The target is a YlxR family protein from Pseudomonadota, or possibly one domain of it.

Target sequence: MTAIKHVPLRTCAGTGQKHPQSALLRFVNVQGVPTPEVMLGATRAPGRGVYVLPTPEALAAAVKRKAFANRIKTNRPPVGWDEILPFLKNR

Starting minibinder sequence: GSEEIDEEDEELLNMSEEEFERVMKIKLEFYVLIKMLRNGITDPEIRKRMKDELFEENMKEWRKLKAKR

Co-folded model of the target and the binder:
Amino acid sequence: MTAIKHVPLRTCAGTGQKHPQSALLRFVNVQGVPTPEVMLGATRAPGRGVYVLPTPEALAAAVKRKAFANRIKTNRPPVGWDEILPFLKNR
Amino acid sequence: GSEEIDEEDEELLNMSEEEFERVMKIKLEFYVLIKMLRNGITDPEIRKRMKDELFEENMKEWRKLKAKR
């Protein structure tokens, strides 16, 4: 049986569930707009991030919970917000 | 300790190349969707090219960091 190796867990800001940080999309403040980031190593943006499962439902839940406003101090909607609404409304 | 490899990068570097590719493709699919649609880019060939370029960039960085271990 293999326990989780030294793997940093992060809470998805949308669902409240813990995941390896590698499974989550990191959003950082870019000029007041929460913006997703996919780079690693020296090119990764420094500073506080908000981690969200890469799904429309999780992003919408994070917005509803004001996760970006609380964590990275911005009232602006994240990149992708307007684009995911159609996927949510047809259910 | 070395400051060259971040604790968060350690998880990624402990993956097999195949697992890292799978995880990265999932994240890039969503990332490209929201970035390209926001910029009004709907051409599937442009989205695929952006996805492939970001994928190769991340694979290069991943391999570079892995070689340092």

Every structure and effect described here comes from a prediction model, and no binding has been measured.

## Mutant 1: R47I

The first swap replaces binder R47, a helix 3 residue that makes no consistent contact with the target. The predicted effect of R47I on binding is negative. The model can no longer place the binder with confidence, and no lost contact at position 47 accounts for this. The arginine may matter to the binder's own structure or surface charge. The starting design remains the incumbent.

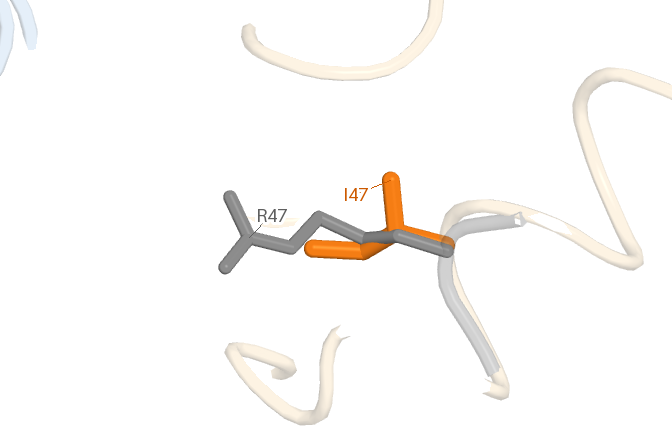
R47I, with the old side chain in gray and the new one in orange; target residues are blue in these close-ups, but none is near enough to appear here. Each close-up shows one of several predicted models, with close polar atoms joined by dashes; some don't hold up in repeat predictions, and the text doesn't count them.

## Mutant 2: K35M/L37F

Both swaps fall in binder helix 2, where K35 grazes target T35 and P36, and L37 rests against target E83. The modelled interaction with the target benefits, and K35M/L37F becomes the incumbent.

M35 lies against target P36 and V79, while F37 keeps the E83 contact. Elsewhere, binder I34 reaches target F27, E7 reaches P8 and K27 packs against S22, though binder R38 leaves E83. Methionine plausibly suits a proline and valine surface better than a charged lysine, and phenylalanine offers a broader face. Neither swap is tested alone, so the gain belongs to the pair.

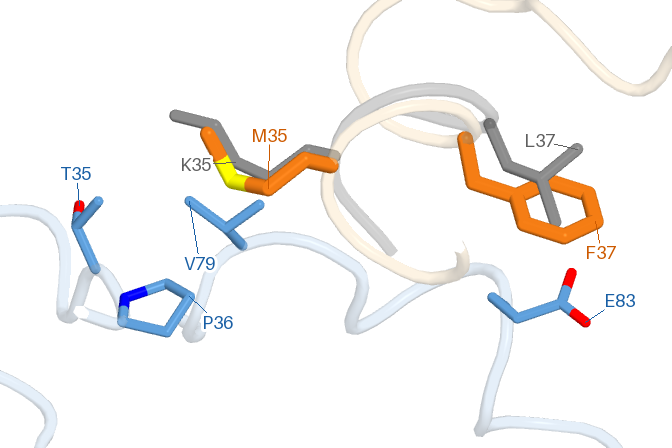
K35M/L37F with target T35, P36, V79 and E83.

## Mutant 3: E61R

Binder E61, in helix 3, sits against L40 in a target loop. With E61R, the binder is predicted to hold the target more firmly, and the swap is carried forward.

R61 covers both M39 and L40 of the target and hydrogen bonds to the L40 backbone. Binder E57 also comes into contact with M39. Arginine probably fits because its long stem can lie along hydrophobic side chains while its tip donates a hydrogen bond to a backbone carbonyl, which a charged glutamate cannot do.

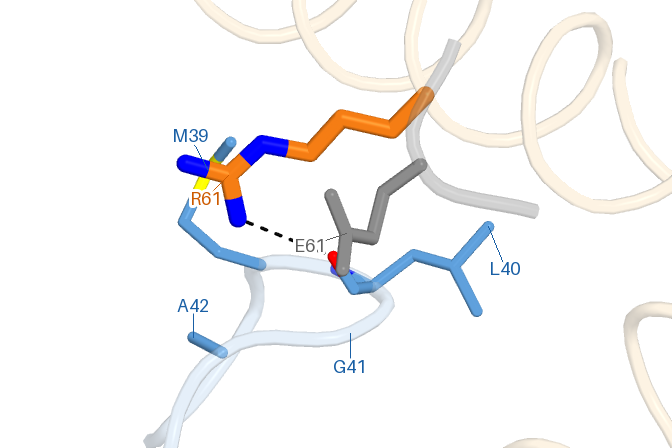
E61R beside target M39, L40, G41 and A42.

## Mutant 4: F30V

Binder F30, in helix 2, spreads its ring across target L25, P54, T55, P56 and L59. The computed effect of F30V on binding is positive, and this mutant takes over as the incumbent.

V30 keeps target L25 and picks up L88, while binder E29 gains a contact with target R91. The valine touches less of the target than the ring did, so the explanation may be fit: a compact hydrophobic side chain could let the helix settle more comfortably against this patch.

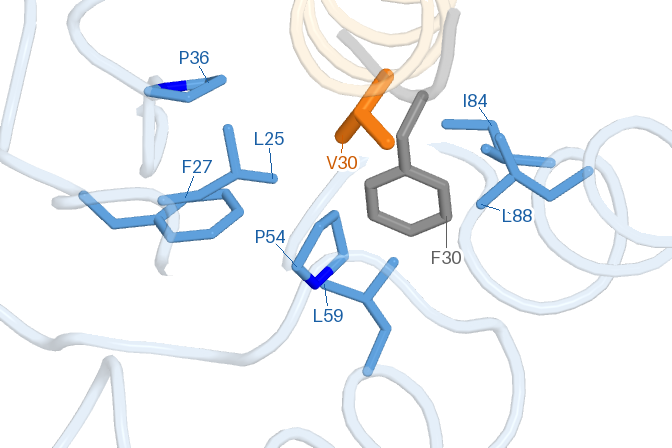
F30V among target L25, F27, P36, P54, L59, I84 and L88.

## Mutant 5: I26A

One helical turn earlier, binder I26 leans on target P54. The predicted interaction between the target and the I26A variant benefits, so the swap joins the incumbent.

A26 still touches P54, and binder V30 now reaches that proline too, while binder Y31 loses a contact with target T35. Removing the bulky branched side chain may let this part of helix 2 approach P54 more closely. Alanine's strong preference for helices could also help.

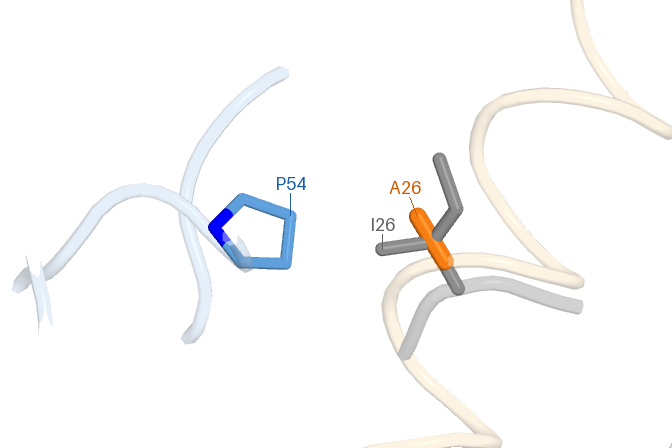
I26A next to target P54.

## Mutant 6: M24L

Binder M24, also in helix 2, only brushes target V38. With M24L, the modelled binder holds the target less firmly, and the incumbent stands.

L24 touches V38 just as lightly, but farther along the helix, binder L33 loses target F87. The local contacts do not explain the result. One possibility is that branched leucine packs differently from flexible methionine within the binder and nudges the helix.

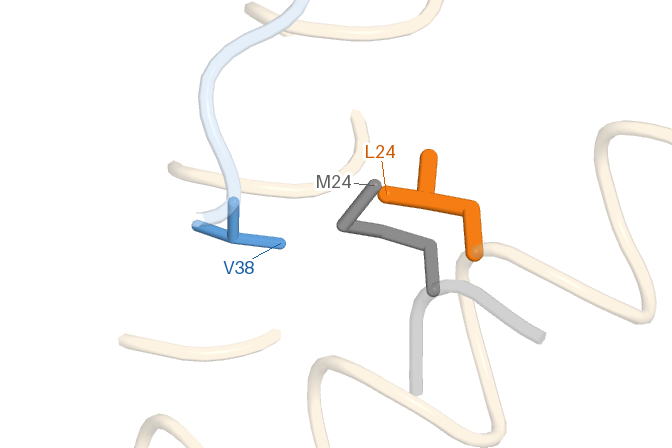
M24L near target V38.

## Mutant 7: Y31F

Binder Y31 lies over target P36 and V38, and this swap removes only its hydroxyl. The effect of Y31F on binding is predicted to be neutral, so the incumbent keeps its tyrosine.

F31 covers the same target residues, which suggests that the ring does the work and the hydroxyl adds little. Binder L33 loses its contact with target I84 without an evident cost.

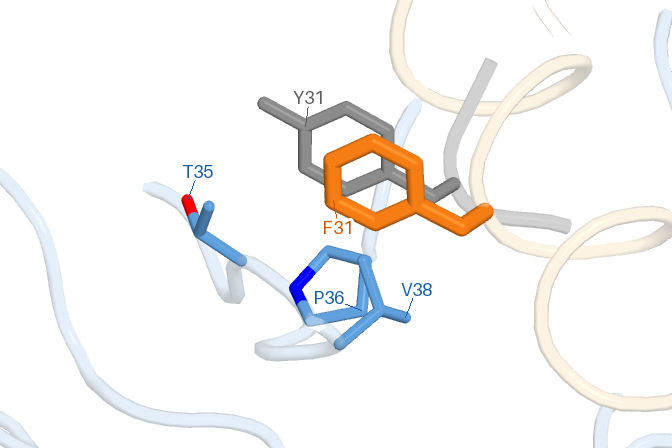
Y31F with target T35, P36 and V38.

## Mutant 8: D6T/R38A

Binder D6, in the loop before helix 1, packs against target R44 and forms a salt bridge with it. Binder R38, in helix 2, now rests on target V33. The computed interaction is essentially unaffected by D6T/R38A, and neither swap is kept.

T6 stays against R44 without the salt bridge, and A38 makes only glancing contact with target V79. Binder E8 and D9 also pair with R44, which may make D6 dispensable. The arginine at 38 looks dispensable too, although opposing effects of the two swaps could cancel.

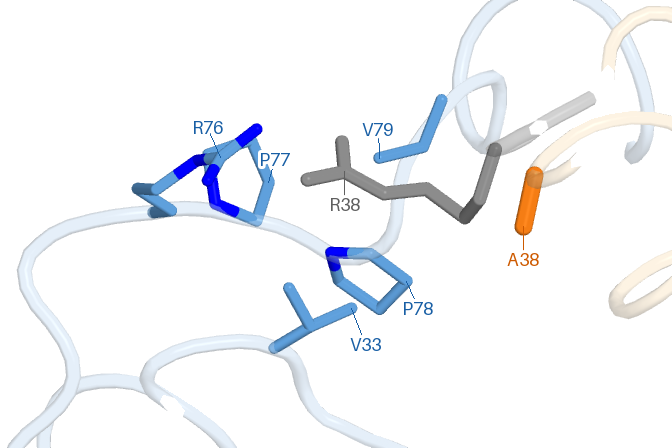
The R38A swap of this pair, with target V33, R76, P77, P78 and V79.

## Mutant 9: W62I

Binder W62 is one of the helix 3 residues gathered around target L40. With W62I, the binder is expected to hold the target less firmly, so tryptophan stays.

I62 still touches L40, and the loss therefore seems to concern the quality of that contact. Isoleucine offers much less surface than an indole ring and may leave the leucine less enclosed, or the binder's own helices less well packed.

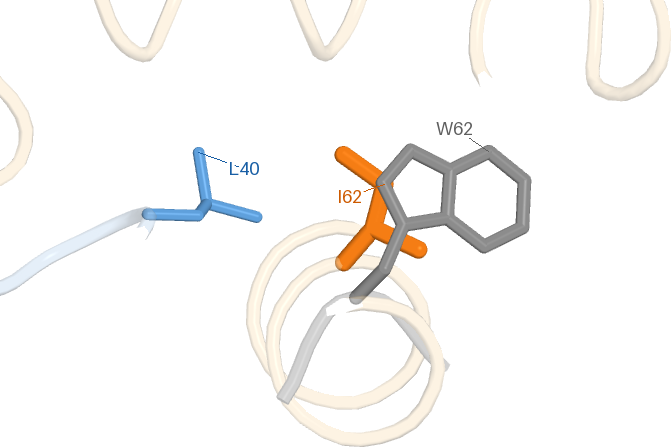
W62I against target L40.

## Mutant 10: E11K/L13W

Both positions are in binder helix 1. E11 nestles against target Q21 and S22, hydrogen bonding to both side chains and to the S22 backbone, while L13 has marginal contact with target L40. The predicted effect of E11K/L13W on binding is strongly negative, and the pair is dropped.

K11 loses those hydrogen bonds and touches target P8 instead. W13 finds no lasting contact, and binder D6 parts from target R44. Lysine cannot accept hydrogen bonds as glutamate does, which makes E11K the likelier cause, but the tryptophan's share cannot be separated out.

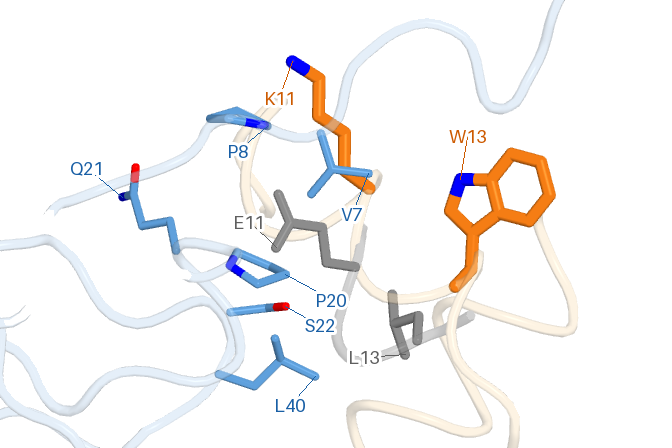
E11K/L13W with target V7, P8, P20, Q21, S22 and L40.

## Mutant 11: R38D

This swap puts an acid in place of binder R38, whose contact is with target V33. The modelled interaction suffers badly, and the incumbent is unchanged.

No reliable binding arrangement emerges. Since alanine was tolerated here alongside D6T, losing the arginine is unlikely to be the whole reason. Aspartate itself may be the problem, as it favors helices poorly and brings a negative charge close to a largely nonpolar patch.

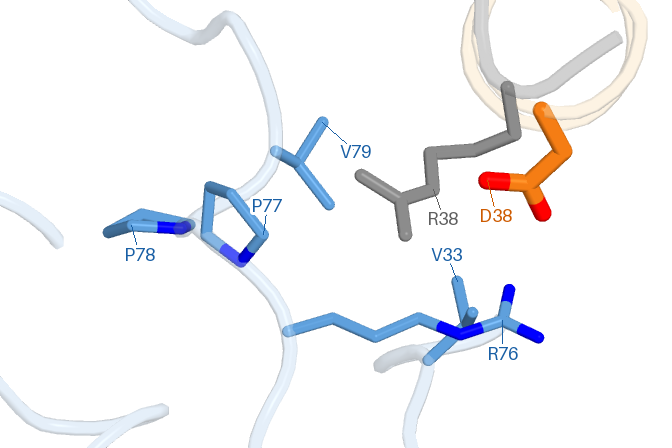
R38D laid onto the incumbent's pose, with target V33, R76, P77, P78 and V79.

## Mutant 12: R47L

In the incumbent, binder R47 makes faint contact with target F87. With R47L, the binder is predicted to hold the target far less firmly, and arginine is retained.

L47 has no stable target contact, and the binder shifts position. Binder V30 loses target L59, and binder L33 loses I84 and L88. Both hydrophobic replacements at 47 have now done harm despite its minimal contact with the target. That suggests an indirect role for the arginine, perhaps in keeping the binder's helices arranged.

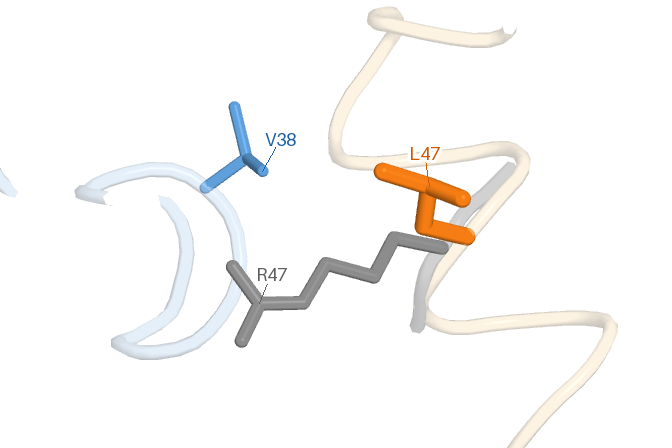
R47L, with the old binder laid onto the new pose and target V38 drawn.

## Mutant 13: F20Y

Binder F20, in helix 2, presses against target L40, and the swap adds a hydroxyl to its ring. The computed effect of F20Y on binding is severely negative, so it is not adopted.

The model finds no convincing placement for this mutant, leaving no new contacts to inspect. The hydroxyl may crowd the hydrophobic cluster around L40 or be buried without a hydrogen bond partner. Tyrosine and phenylalanine are interchangeable at position 31 in these predictions, but not here.

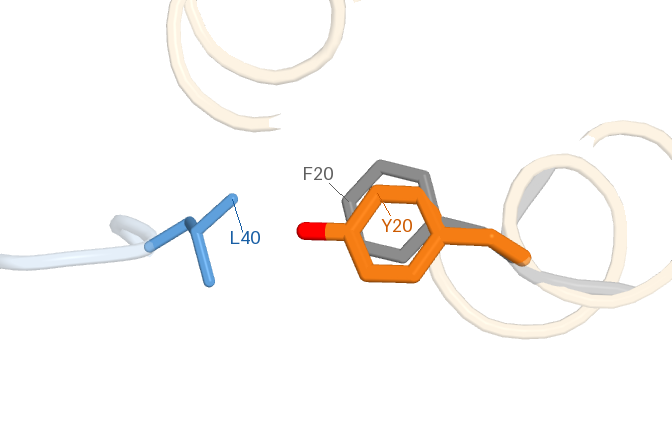
F20Y laid onto the incumbent's pose, beside target L40.

## Mutant 14: L33Q

Binder L33 sits against I84, F87 and L88 on a target helix. The predicted interaction between the target and the L33Q variant suffers greatly, and the incumbent keeps leucine.

Again the binder's position becomes uncertain. Glutamine is not far from leucine in size, so polarity is the likely fault: its amide would give up water to face hydrophobic side chains that cannot hydrogen bond with it.

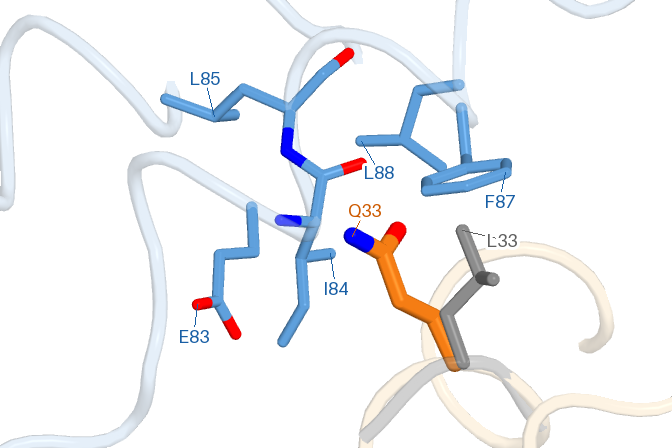
L33Q laid onto the incumbent's pose, with target E83, I84, L85, F87 and L88.

## Mutant 15: A26D

Binder A26 touches target P54. With A26D, the modelled binder holds the target about as firmly, and alanine stays.

D26 keeps the P54 contact. Target R91 is nearby, but no salt bridge to it appears. With alanine and aspartate both faring better than the original isoleucine appears to, this position seems to care more about limited bulk than about being hydrophobic.

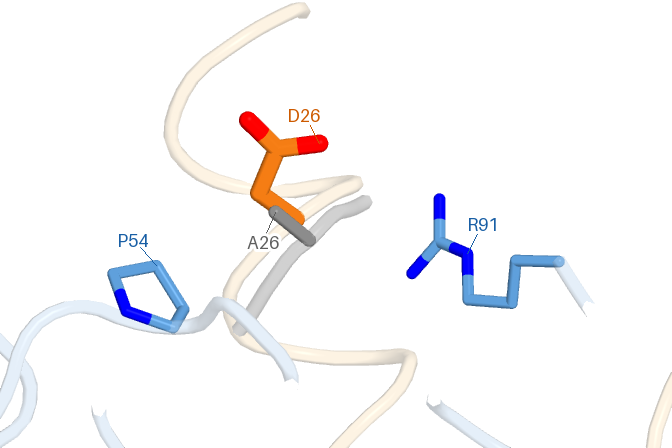
A26D with target P54 and R91.

## Mutant 16: R38Q

Binder R38, still resting on target V33, is swapped for a neutral amide. The predicted effect of R38Q on binding is neutral, and the incumbent is retained.

Q38 hydrogen bonds to the backbone of target P34, and binder M35 gains contact with target P36, with no net advantage. This supports the reading that position 38 needs no positive charge and that the trouble with R38D lies in the aspartate.

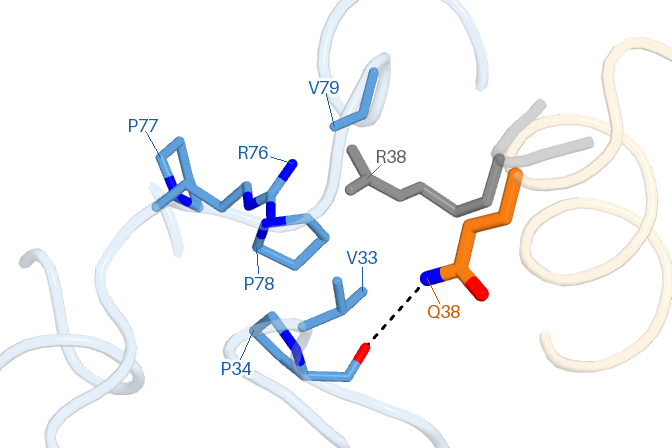
R38Q with target V33, P34, R76, P77, P78 and V79.

## The resulting design

The best design is mutant 5, which carries I26A/F30V/K35M/L37F/E61R. It is predicted to bind far better than the starting design, and its modelled interface is confident.

Final sequence: GSEEIDEEDEELLNMSEEEFERVMKAKLEVYVLIMMFRNGITDPEIRKRMKDELFEENMKRWRKLKAKR

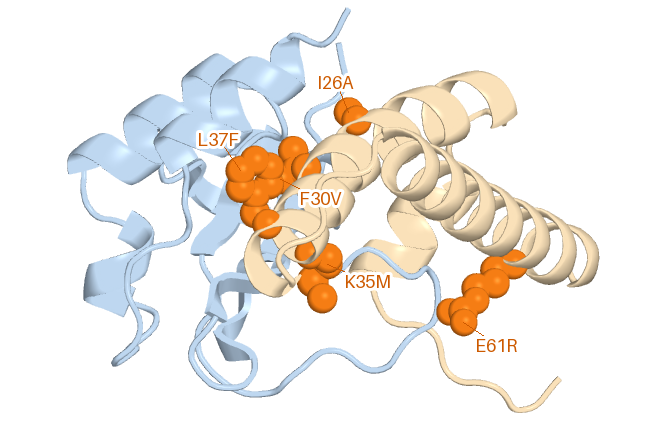
The final complex, with the target in pale blue, the binder in pale orange and the side chains that differ from the start as orange spheres.

## What this target wants

The predictions favor a hydrophobic face on binder helix 2 with carefully sized side chains. That means a small residue at 26 by target P54, and valine over phenylalanine at 30, against target L25, P54, L59 and L88. Position 31 takes either tested aromatic ring over target P36 and V38, and 33 wants a nonpolar residue such as leucine against target I84, F87 and L88. Binder I34 extends this face but is untested. M35 and F37 are favored as a pair, with only F37 keeping a clear target contact in the final model.

Target L40 is the other hydrophobic focus, surrounded by binder L12, F20, R61, W62 and L65. Here the predictions favor phenylalanine at 20, a large ring at 62, and arginine at 61 to reach the loop's backbone.

On the polar side, they favor keeping binder E11 against target Q21 and S22, though it was only changed together with L13. Binder acids surround target R44, and D6 appears the spare one, being the only one swapped.

The swaps the predictions warn against are a hydroxyl at 20, leucine at 24, a polar side chain at 33, aspartate at 38, isoleucine or leucine in place of R47, isoleucine at 62, and E11K/L13W together.